# Changing a nanobody's interface with the UPF0102 protein AA931_03390

Target, the Bacillota UPF0102 protein AA931_03390: MSKGAYYEEAACQYLTARGLVLLERNYRTQGGEIDLVMRDGATLVFVEVKFRSTLTYGHPLEAVSPVKQRRLKRTALFYLAQTNCCYDAVRFDVLGITKMGQTMKFLWVKGAFE

Starting nanobody (VHH): EVQLVESGGGLVQAGESLRLSCAASGSISSFMAIGWYRQPPGKQREGVAAIIAIGLTNYAESVKGRFAISKANAKNTVYLQMNSLRPEDTAVYYCKVIKILDGYWGQGTQVTVSS

Predicted complex (target, then binder):
Amino acid sequence: MSKGAYYEEAACQYLTARGLVLLERNYRTQGGEIDLVMRDGATLVFVEVKFRSTLTYGHPLEAVSPVKQRRLKRTALFYLAQTNCCYDAVRFDVLGITKMGQTMKFLWVKGAFE
Amino acid sequence: EVQLVESGGGLVQAGESLRLSCAASGSISSFMAIGWYRQPPGKQREGVAAIIAIGLTNYAESVKGRFAISKANAKNTVYLQMNSLRPEDTAVYYCKVIKILDGYWGQGTQVTVSS
Repeated sequence: MSKGAYYEEAACQYLTARGLVLLERNYRTQGGEIDLVMRDGATLVFVEVKFRSTLTYGHPLEAVSPVKQRRLKRTALFYLAQTNCCYDAVRFDVLGITKMGQTMKFLWVKGAFE
Repeated sequence: EVQLVESGGGLVQAGESLRLSCAASGSISSFMAIGWYRQPPGKQREGVAAIIAIGLTNYAESVKGRFAISKANAKNTVYLQMNSLRPEDTAVYYCKVIKILDGYWGQGTQVTVSS
């Protein structure tokens, strides 16, 4: 079991408990992957899940690089092409997860980049 | 901000065609998606057709093969060609732009298809 799959499941549970609806996990194209595709009301939300070591706990989340932003946006466009759902907007979120012993700490950044 | 103005609606008989236009006040090349939605009488708004920024198109199943979406970037205009119209296509048609963290609706244009 990859560490990424474990933390992506934790991210999904955290976000669904807070009102988001899961649409798809690990959406892939030739040019990229989106960890979670979710819905927040009429907004389509693409989530990047980041596992953080305890050494970085308390620091701000690292910004998603411009190269990664372009890749995520392009991948999101392919998702939009396959869906007939009516959305008002799209949003890119980042969810940072730090494991602290037996607990997890979450930092959720809504609209992390445009 | 982007303003959207729809035109081309009207009253037609079943089987006829109609072409809708949506003129945007700014460049449409930077949108995530631009397309058409409709609200039939007494029903919720539903998606009809969209152009995604990478050039792909999406259609509602009920309009595939009858409707065609296109755009003219130089004119900042999106078109919906509606062929073989049916009474069930009667609705207010809205142009919609989807952007990151934002989106814009037009005011709508009425299409009425009589049998």

The target site combines a helical face (K73, L77, F78, L80, A81), a strand (A89 to F92) and acidic loop residues (D88, E114). Initially, binder M32 in CDR1 and hydrophobic CDR2 residues cover the helix, while CDR3 pairs its backbone with the strand. Numbering is sequential along each chain, with no antibody scheme applied.

All structures here are models, and all binding outcomes are predictions drawn from them, not measurements. Each candidate is made from and compared with the baseline, the best design so far.

## 1. G103M

G103M in CDR3 scores far below the starting design. The glycine only grazes target D88, and the methionine variant cannot be placed reliably on the target, so its contacts offer no explanation.

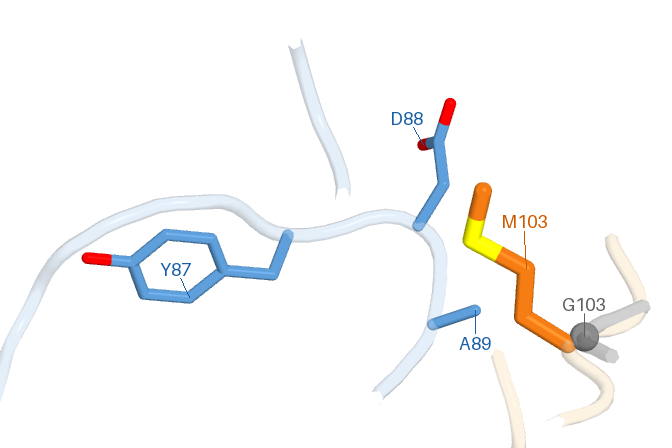
G103M laid onto the earlier pose near target Y87, D88 and A89, with the old residue gray, the new one orange and target residues blue. The close-ups each come from a single predicted structure, whose polar contacts are dashed; the text follows the consensus of the predictions, so the two can differ.

## 2. A53S

The predicted effect of A53S in CDR2 is neutral, and the baseline stays. Alanine rests against target L77, whereas the more polar serine hardly reaches it. This small contact seems to contribute little.

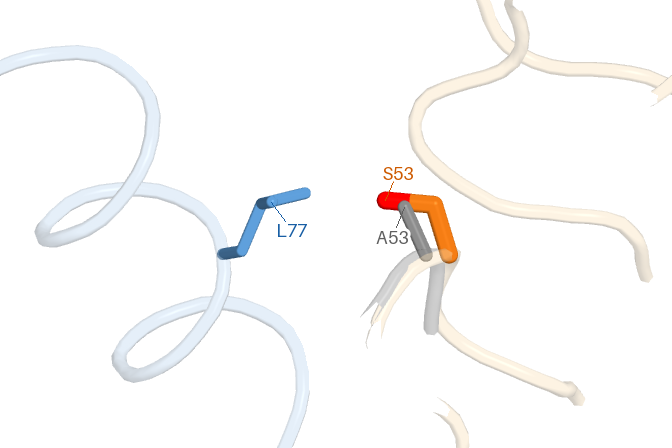
A53S beside target L77.

## 3. M32L, N58D, I100V

Together, M32L, N58D and I100V have a strongly negative predicted effect. In the baseline, M32 lies against target L77, L80 and V90, and I100 against K73, V90, F92 and E114. Binder N58 hydrogen-bonds to target N84 and the backbone of L80, A81 and T83.

No dependable pose emerges. Aspartate cannot donate hydrogen bonds to backbone carbonyls as asparagine can, and the shorter hydrophobic side chains may leave gaps, but the three effects cannot be separated.

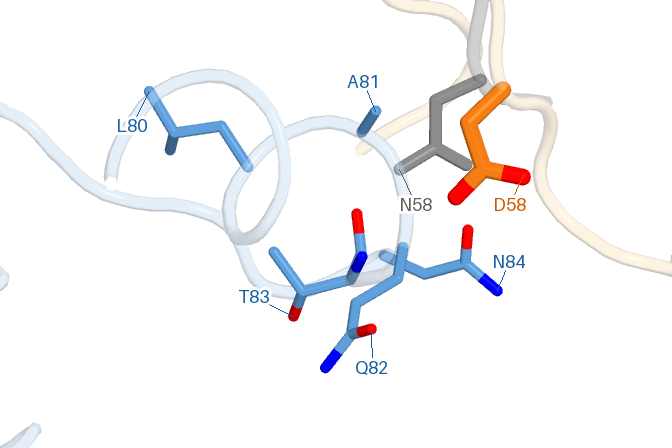
N58D laid onto the earlier pose, with target L80 through N84.

## 4. L101K

L101K in CDR3 scores above the baseline and is carried forward. Leucine contacts target R91 and E114 while making a backbone hydrogen bond with V90. Lysine keeps that bond, lies along G111 and E114, hydrogen-bonds to the G111 backbone and forms a salt bridge with E114.

The likely advantage is that lysine's hydrocarbon stem still packs, while its charged tip serves polar groups that leucine cannot.

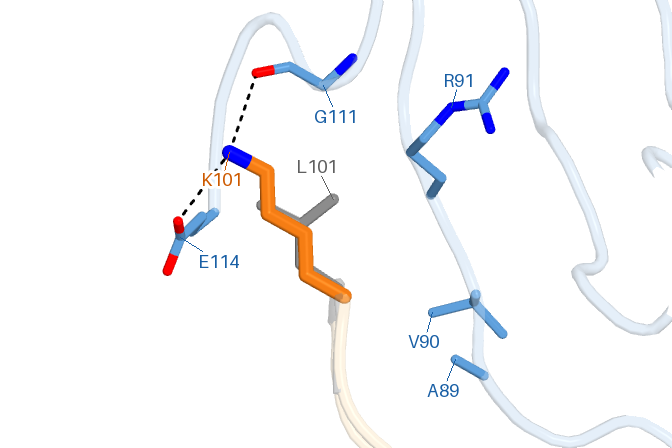
L101K among target V90, R91, G111 and E114.

## 5. I54Q, K99D, I100L

The candidate with I54Q, K99D and I100L scores far below the new baseline. Before the changes, I54 covers target L77 and F78, K99 pairs its backbone with V90, and I100 sits against V90 and F92. Afterward, the pose is uncertain. A polar group on the hydrophobic helix, added negative charge near an acidic site, or altered branching at 100 could each contribute.

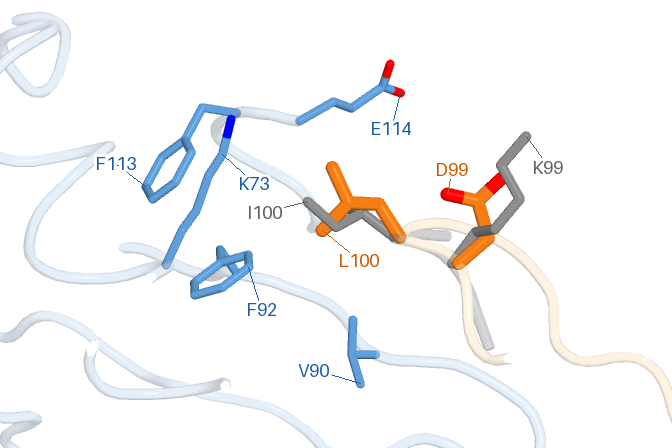
I100L and K99D with target K73, V90, F92, F113 and E114.

## 6. M32Y, L56Q, I100F

Combining M32Y, L56Q and I100F gives a large negative predicted effect. Binder M32 and I100 both contact target V90, so two aromatic rings might crowd that space. Glutamine also seems a poorer match than L56 for nonpolar target F78 and A81. Without a trustworthy pose, these remain guesses.

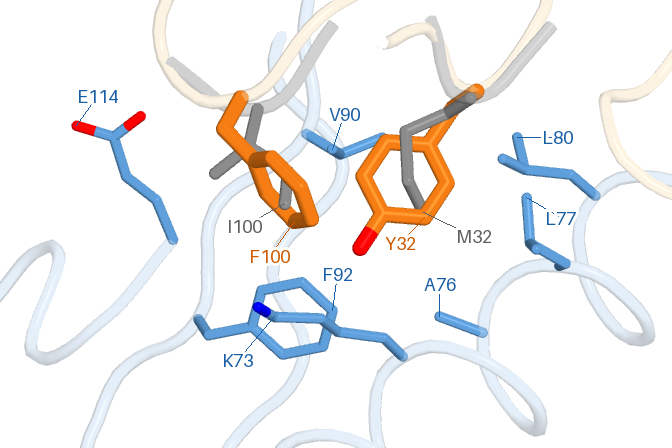
M32Y and I100F with target K73, L77, L80, V90 and F92.

## 7. I54W, N58W, V97Y

With I54W, N58W and V97Y, the design scores far below the baseline. The original I54 contacts target L77 and F78, N58 bonds to the L80 and T83 backbone, and V97 skims D88. All three replacements are bulky aromatics that may not fit, though the placement is too uncertain to identify a clash.

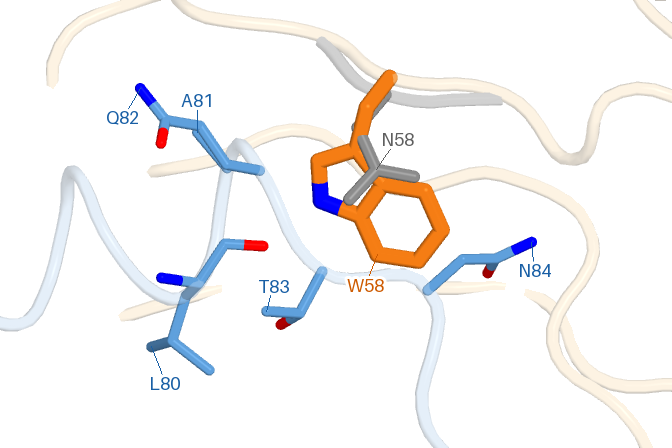
N58W laid onto the earlier pose beside target L80 through N84.

## 8. A53S

A53S, now in the K101 background, scores about level with the baseline and is not kept. Serine again loosens the contact with target L77 at no apparent cost, suggesting that either small side chain will do.

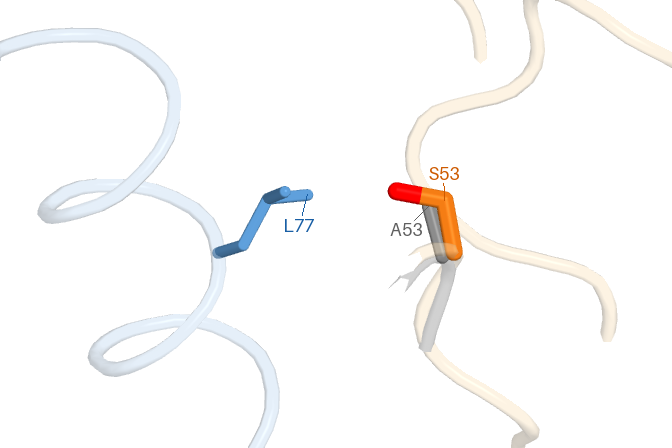
The A53S change and target L77.

## 9. L56M, I100L, K101E

The predicted effect of L56M, I100L and K101E is strongly negative. The binder shifts on the target: M56 only brushes F78 and a few other residues, and L100 has no stable contact. E101 touches target V90 and hydrogen-bonds to Y87, giving up lysine's links to G111 and E114. Hydrogen bonds from binder N58 to target L80, and from binder K96 and W105 to target D88, also disappear.

Repulsion between E101 and target E114 is a plausible cause, although the other changes may share responsibility.

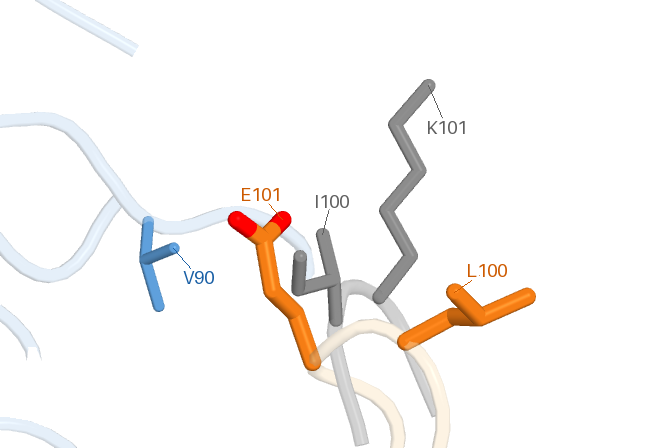
K101E and I100L near target V90, with the old binder laid onto the new pose.

## 10. I52N, G55D, K101F

This candidate carries I52N, G55D and K101F and scores below the baseline. Where I52 spans target L77, L80 and A81, asparagine reaches only L77, adding a hydrogen bond to its backbone. Position 55 makes no lasting contact in either form.

F101 lies against target R91, G111 and E114, but its ring cannot supply lysine's salt bridge or side-chain hydrogen bond. That loss and the reduced helix coverage may both matter, as may lost hydrogen bonds at binder N58 and K96.

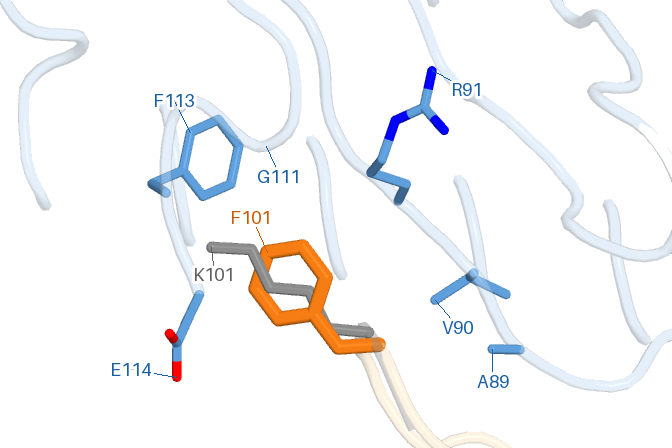
K101F among target V90, R91, G111, F113 and E114.

## 11. I52T, I98T, K101N

I52T, I98T and K101N together make essentially no predicted difference, so the baseline stands. T52 retains only target A81, and N101 only the backbone bond with V90. The salt bridge from binder K96 to target D88 also goes.

T98 keeps isoleucine's contact with target A89 and adds a hydrogen bond to the Y87 backbone. This may compensate in part, but the contacts do not fully explain the even result.

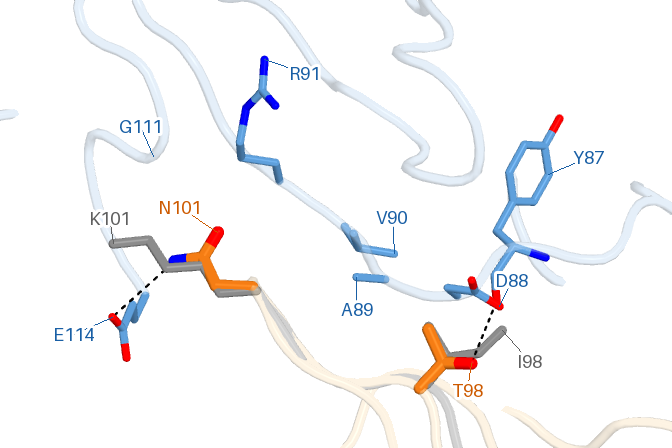
K101N and I98T with target Y87 through R91, G111 and E114.

## 12. I52V, A53S, K99R

I52V, A53S and K99R have a positive predicted effect, and all three enter the baseline. V52 stays on target L80 and A81 but releases L77, which S53 only grazes. R99 makes the same backbone bond with target V90 as lysine.

Binder N58 and W105 each lose a hydrogen bond, so the contacts give no clear reason for the gain. A53S is neutral alone, which hints at the other changes or the combination.

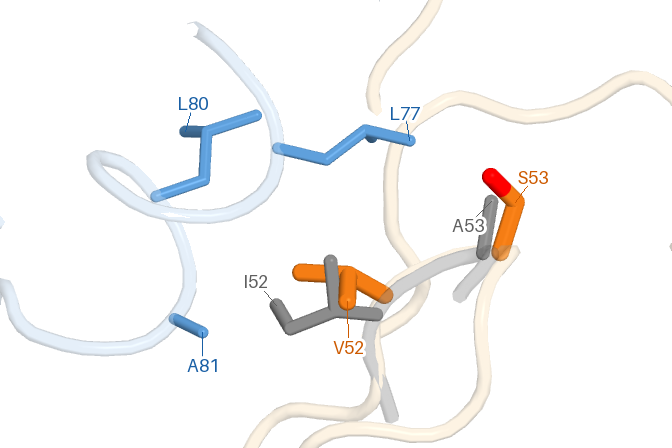
I52V and A53S beside target L77, L80 and A81.

## 13. D102E

D102E in CDR3 scores below the baseline. Both acids make only glancing contact with target D88 and A89. The longer side chain might place its negative charge less comfortably near the target's acidic loops, but the contacts show no such difference.

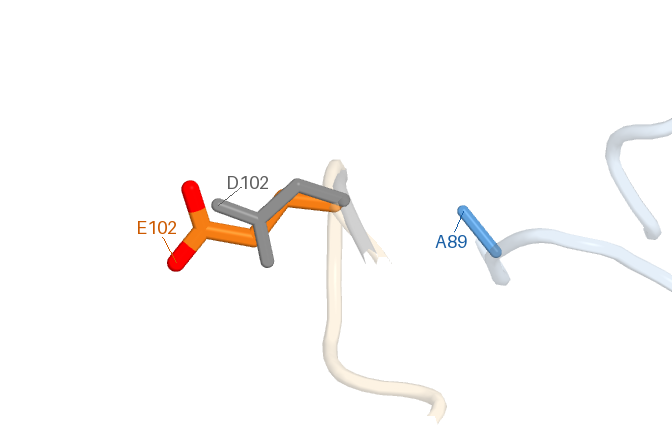
D102E near target A89.

## 14. V97T

For V97T, the predicted effect is negative. Valine and threonine are similar in shape, and both scarcely meet target D88. With no contact change to explain the result, one possibility is that the hydroxyl unsettles the base of CDR3.

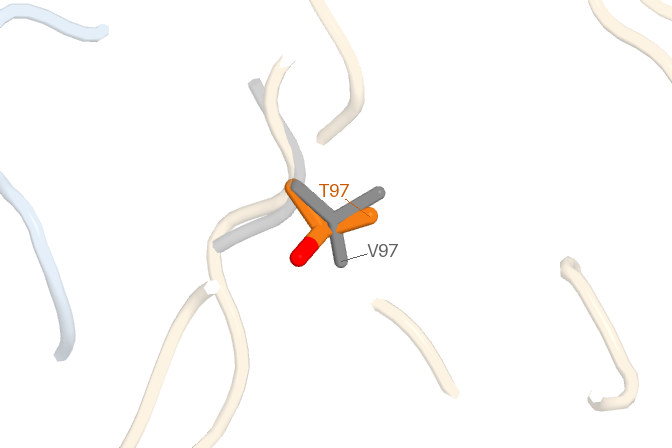
V97T, with no target residue close enough to be drawn.

## 15. S53A, R99K, K101G

Making S53A, R99K and K101G yields a candidate that scores below the baseline. The first two restore starting residues: A53 regains target L77, and K99 keeps the backbone bond with V90. G101 also bonds to V90 but has no side chain to reach G111 or E114. Losing those interactions probably hurts, though the reversions may contribute.

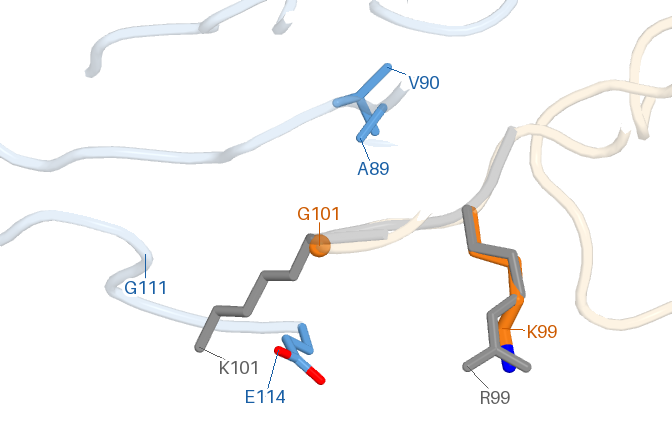
K101G and R99K with target A89, V90, G111 and E114.

## 16. V52T, R99K, K101Y

The set V52T, R99K and K101Y scores far below the baseline. Position 52 trades target L80 and A81 for L77, while 99 keeps its backbone bond. Y101 contacts target R91, G111 and E114 and preserves the hydrogen bonds to V90 and G111, but not the salt bridge.

Lost charge and a more polar residue on the helix may matter. Yet candidate 11 tolerates T52 with an uncharged 101, so the size of this drop is unexplained.

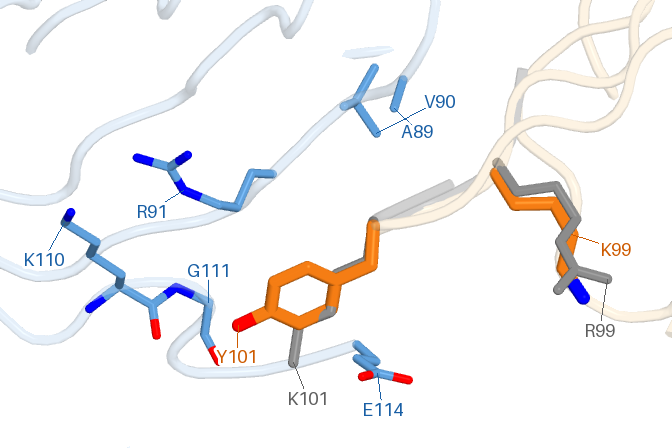
K101Y and R99K with target V90, R91, K110, G111 and E114.

## 17. R99G, D102R, G103F

The CDR3 changes R99G, D102R and G103F score above the baseline and are all kept. G99 preserves the bond with target V90, which needs only backbone atoms. R102 replaces a barely engaged acid and forms a salt bridge with target E114, while F103 settles against D88, which glycine only skims. Binder M32 loses its packing against target L80, and binder K96 against D88.

Better charge matching is an appealing explanation, but no change is isolated. Despite the G103M result, position 103 can evidently hold a large side chain in this setting.

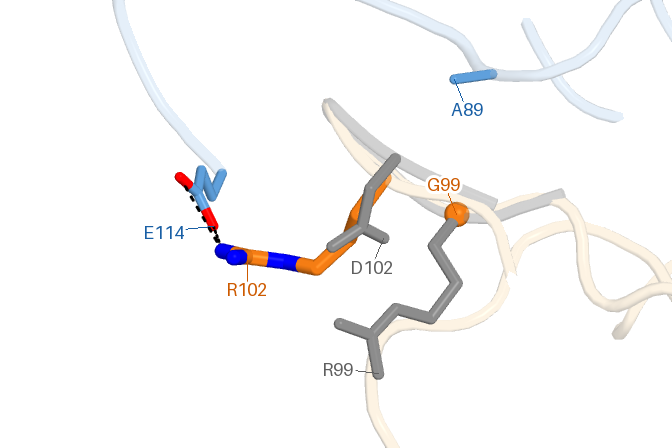
R99G and D102R with target A89 and E114.

## 18. I98T, I100T, K101N

Applying I98T, I100T and K101N has a strongly negative predicted effect. T98 stays on target A89 and bonds to the D88 backbone. T100 keeps E114 but loses K73, V90 and F92, and N101 retains only the V90 backbone bond.

Because candidate 11 tolerates I98T and K101N, suspicion falls on the lost hydrophobic packing at 100, although the backgrounds differ.

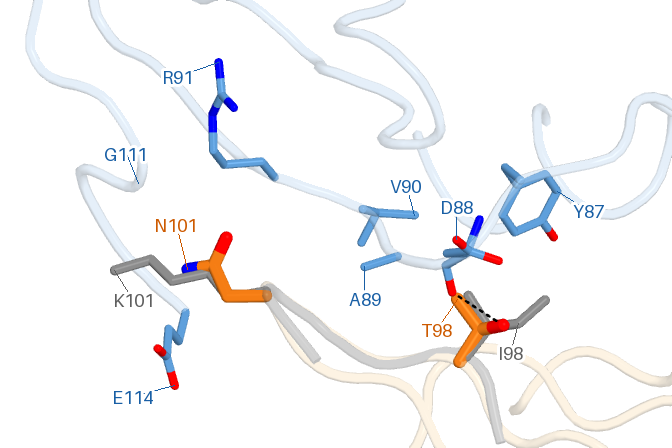
K101N and I98T beside target Y87 through R91, G111 and E114.

## The resulting design

Candidate 17 is the best overall, with predicted binding far above the start and a confidently modeled interface. It carries I52V, A53S, K99G, L101K, D102R and G103F.

Final sequence: EVQLVESGGGLVQAGESLRLSCAASGSISSFMAIGWYRQPPGKQREGVAAIVSIGLTNYAESVKGRFAISKANAKNTVYLQMNSLRPEDTAVYYCKVIGIKRFYWGQGTQVTVSS

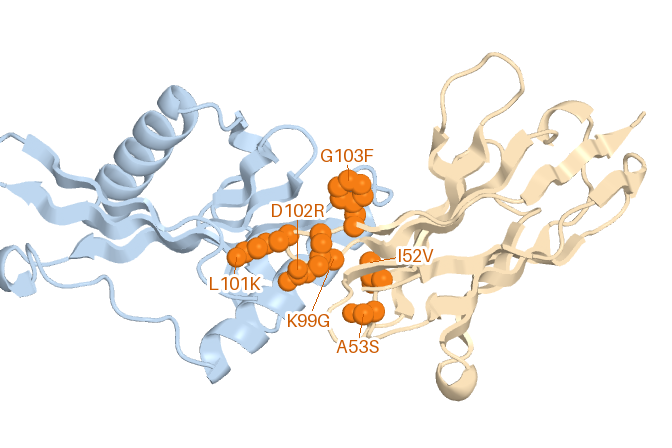
The whole final complex, with the target pale blue, the binder pale orange and side chains that differ from the start as orange spheres.

## What this target wants

Over the target's helix, the predictions favor aliphatic binder side chains: M32, V52, I54 and L56 cover target L77, F78, L80 and A81, with binder N58 hydrogen-bonding to the helix backbone. Position 53 accepts alanine or serine.

Along the strand, they favor backbone pairing from binder 99 and 101 to target V90, with isoleucine at 100 against V90 and F92. Position 99 can do without a side chain. Around the acidic loops, they favor positive charge: binder K96 for target D88, and binder K101 and R102 for target E114. Lysine at 101 has the cleanest support, since its gain comes from a single change.

The predictions disfavor G103M, D102E and V97T individually. Evidence from combined changes, which is less certain, also argues against replacing I100, putting acids at 58, 99 or 101, or introducing bulky aromatics at the helix-facing positions 32, 54 and 58.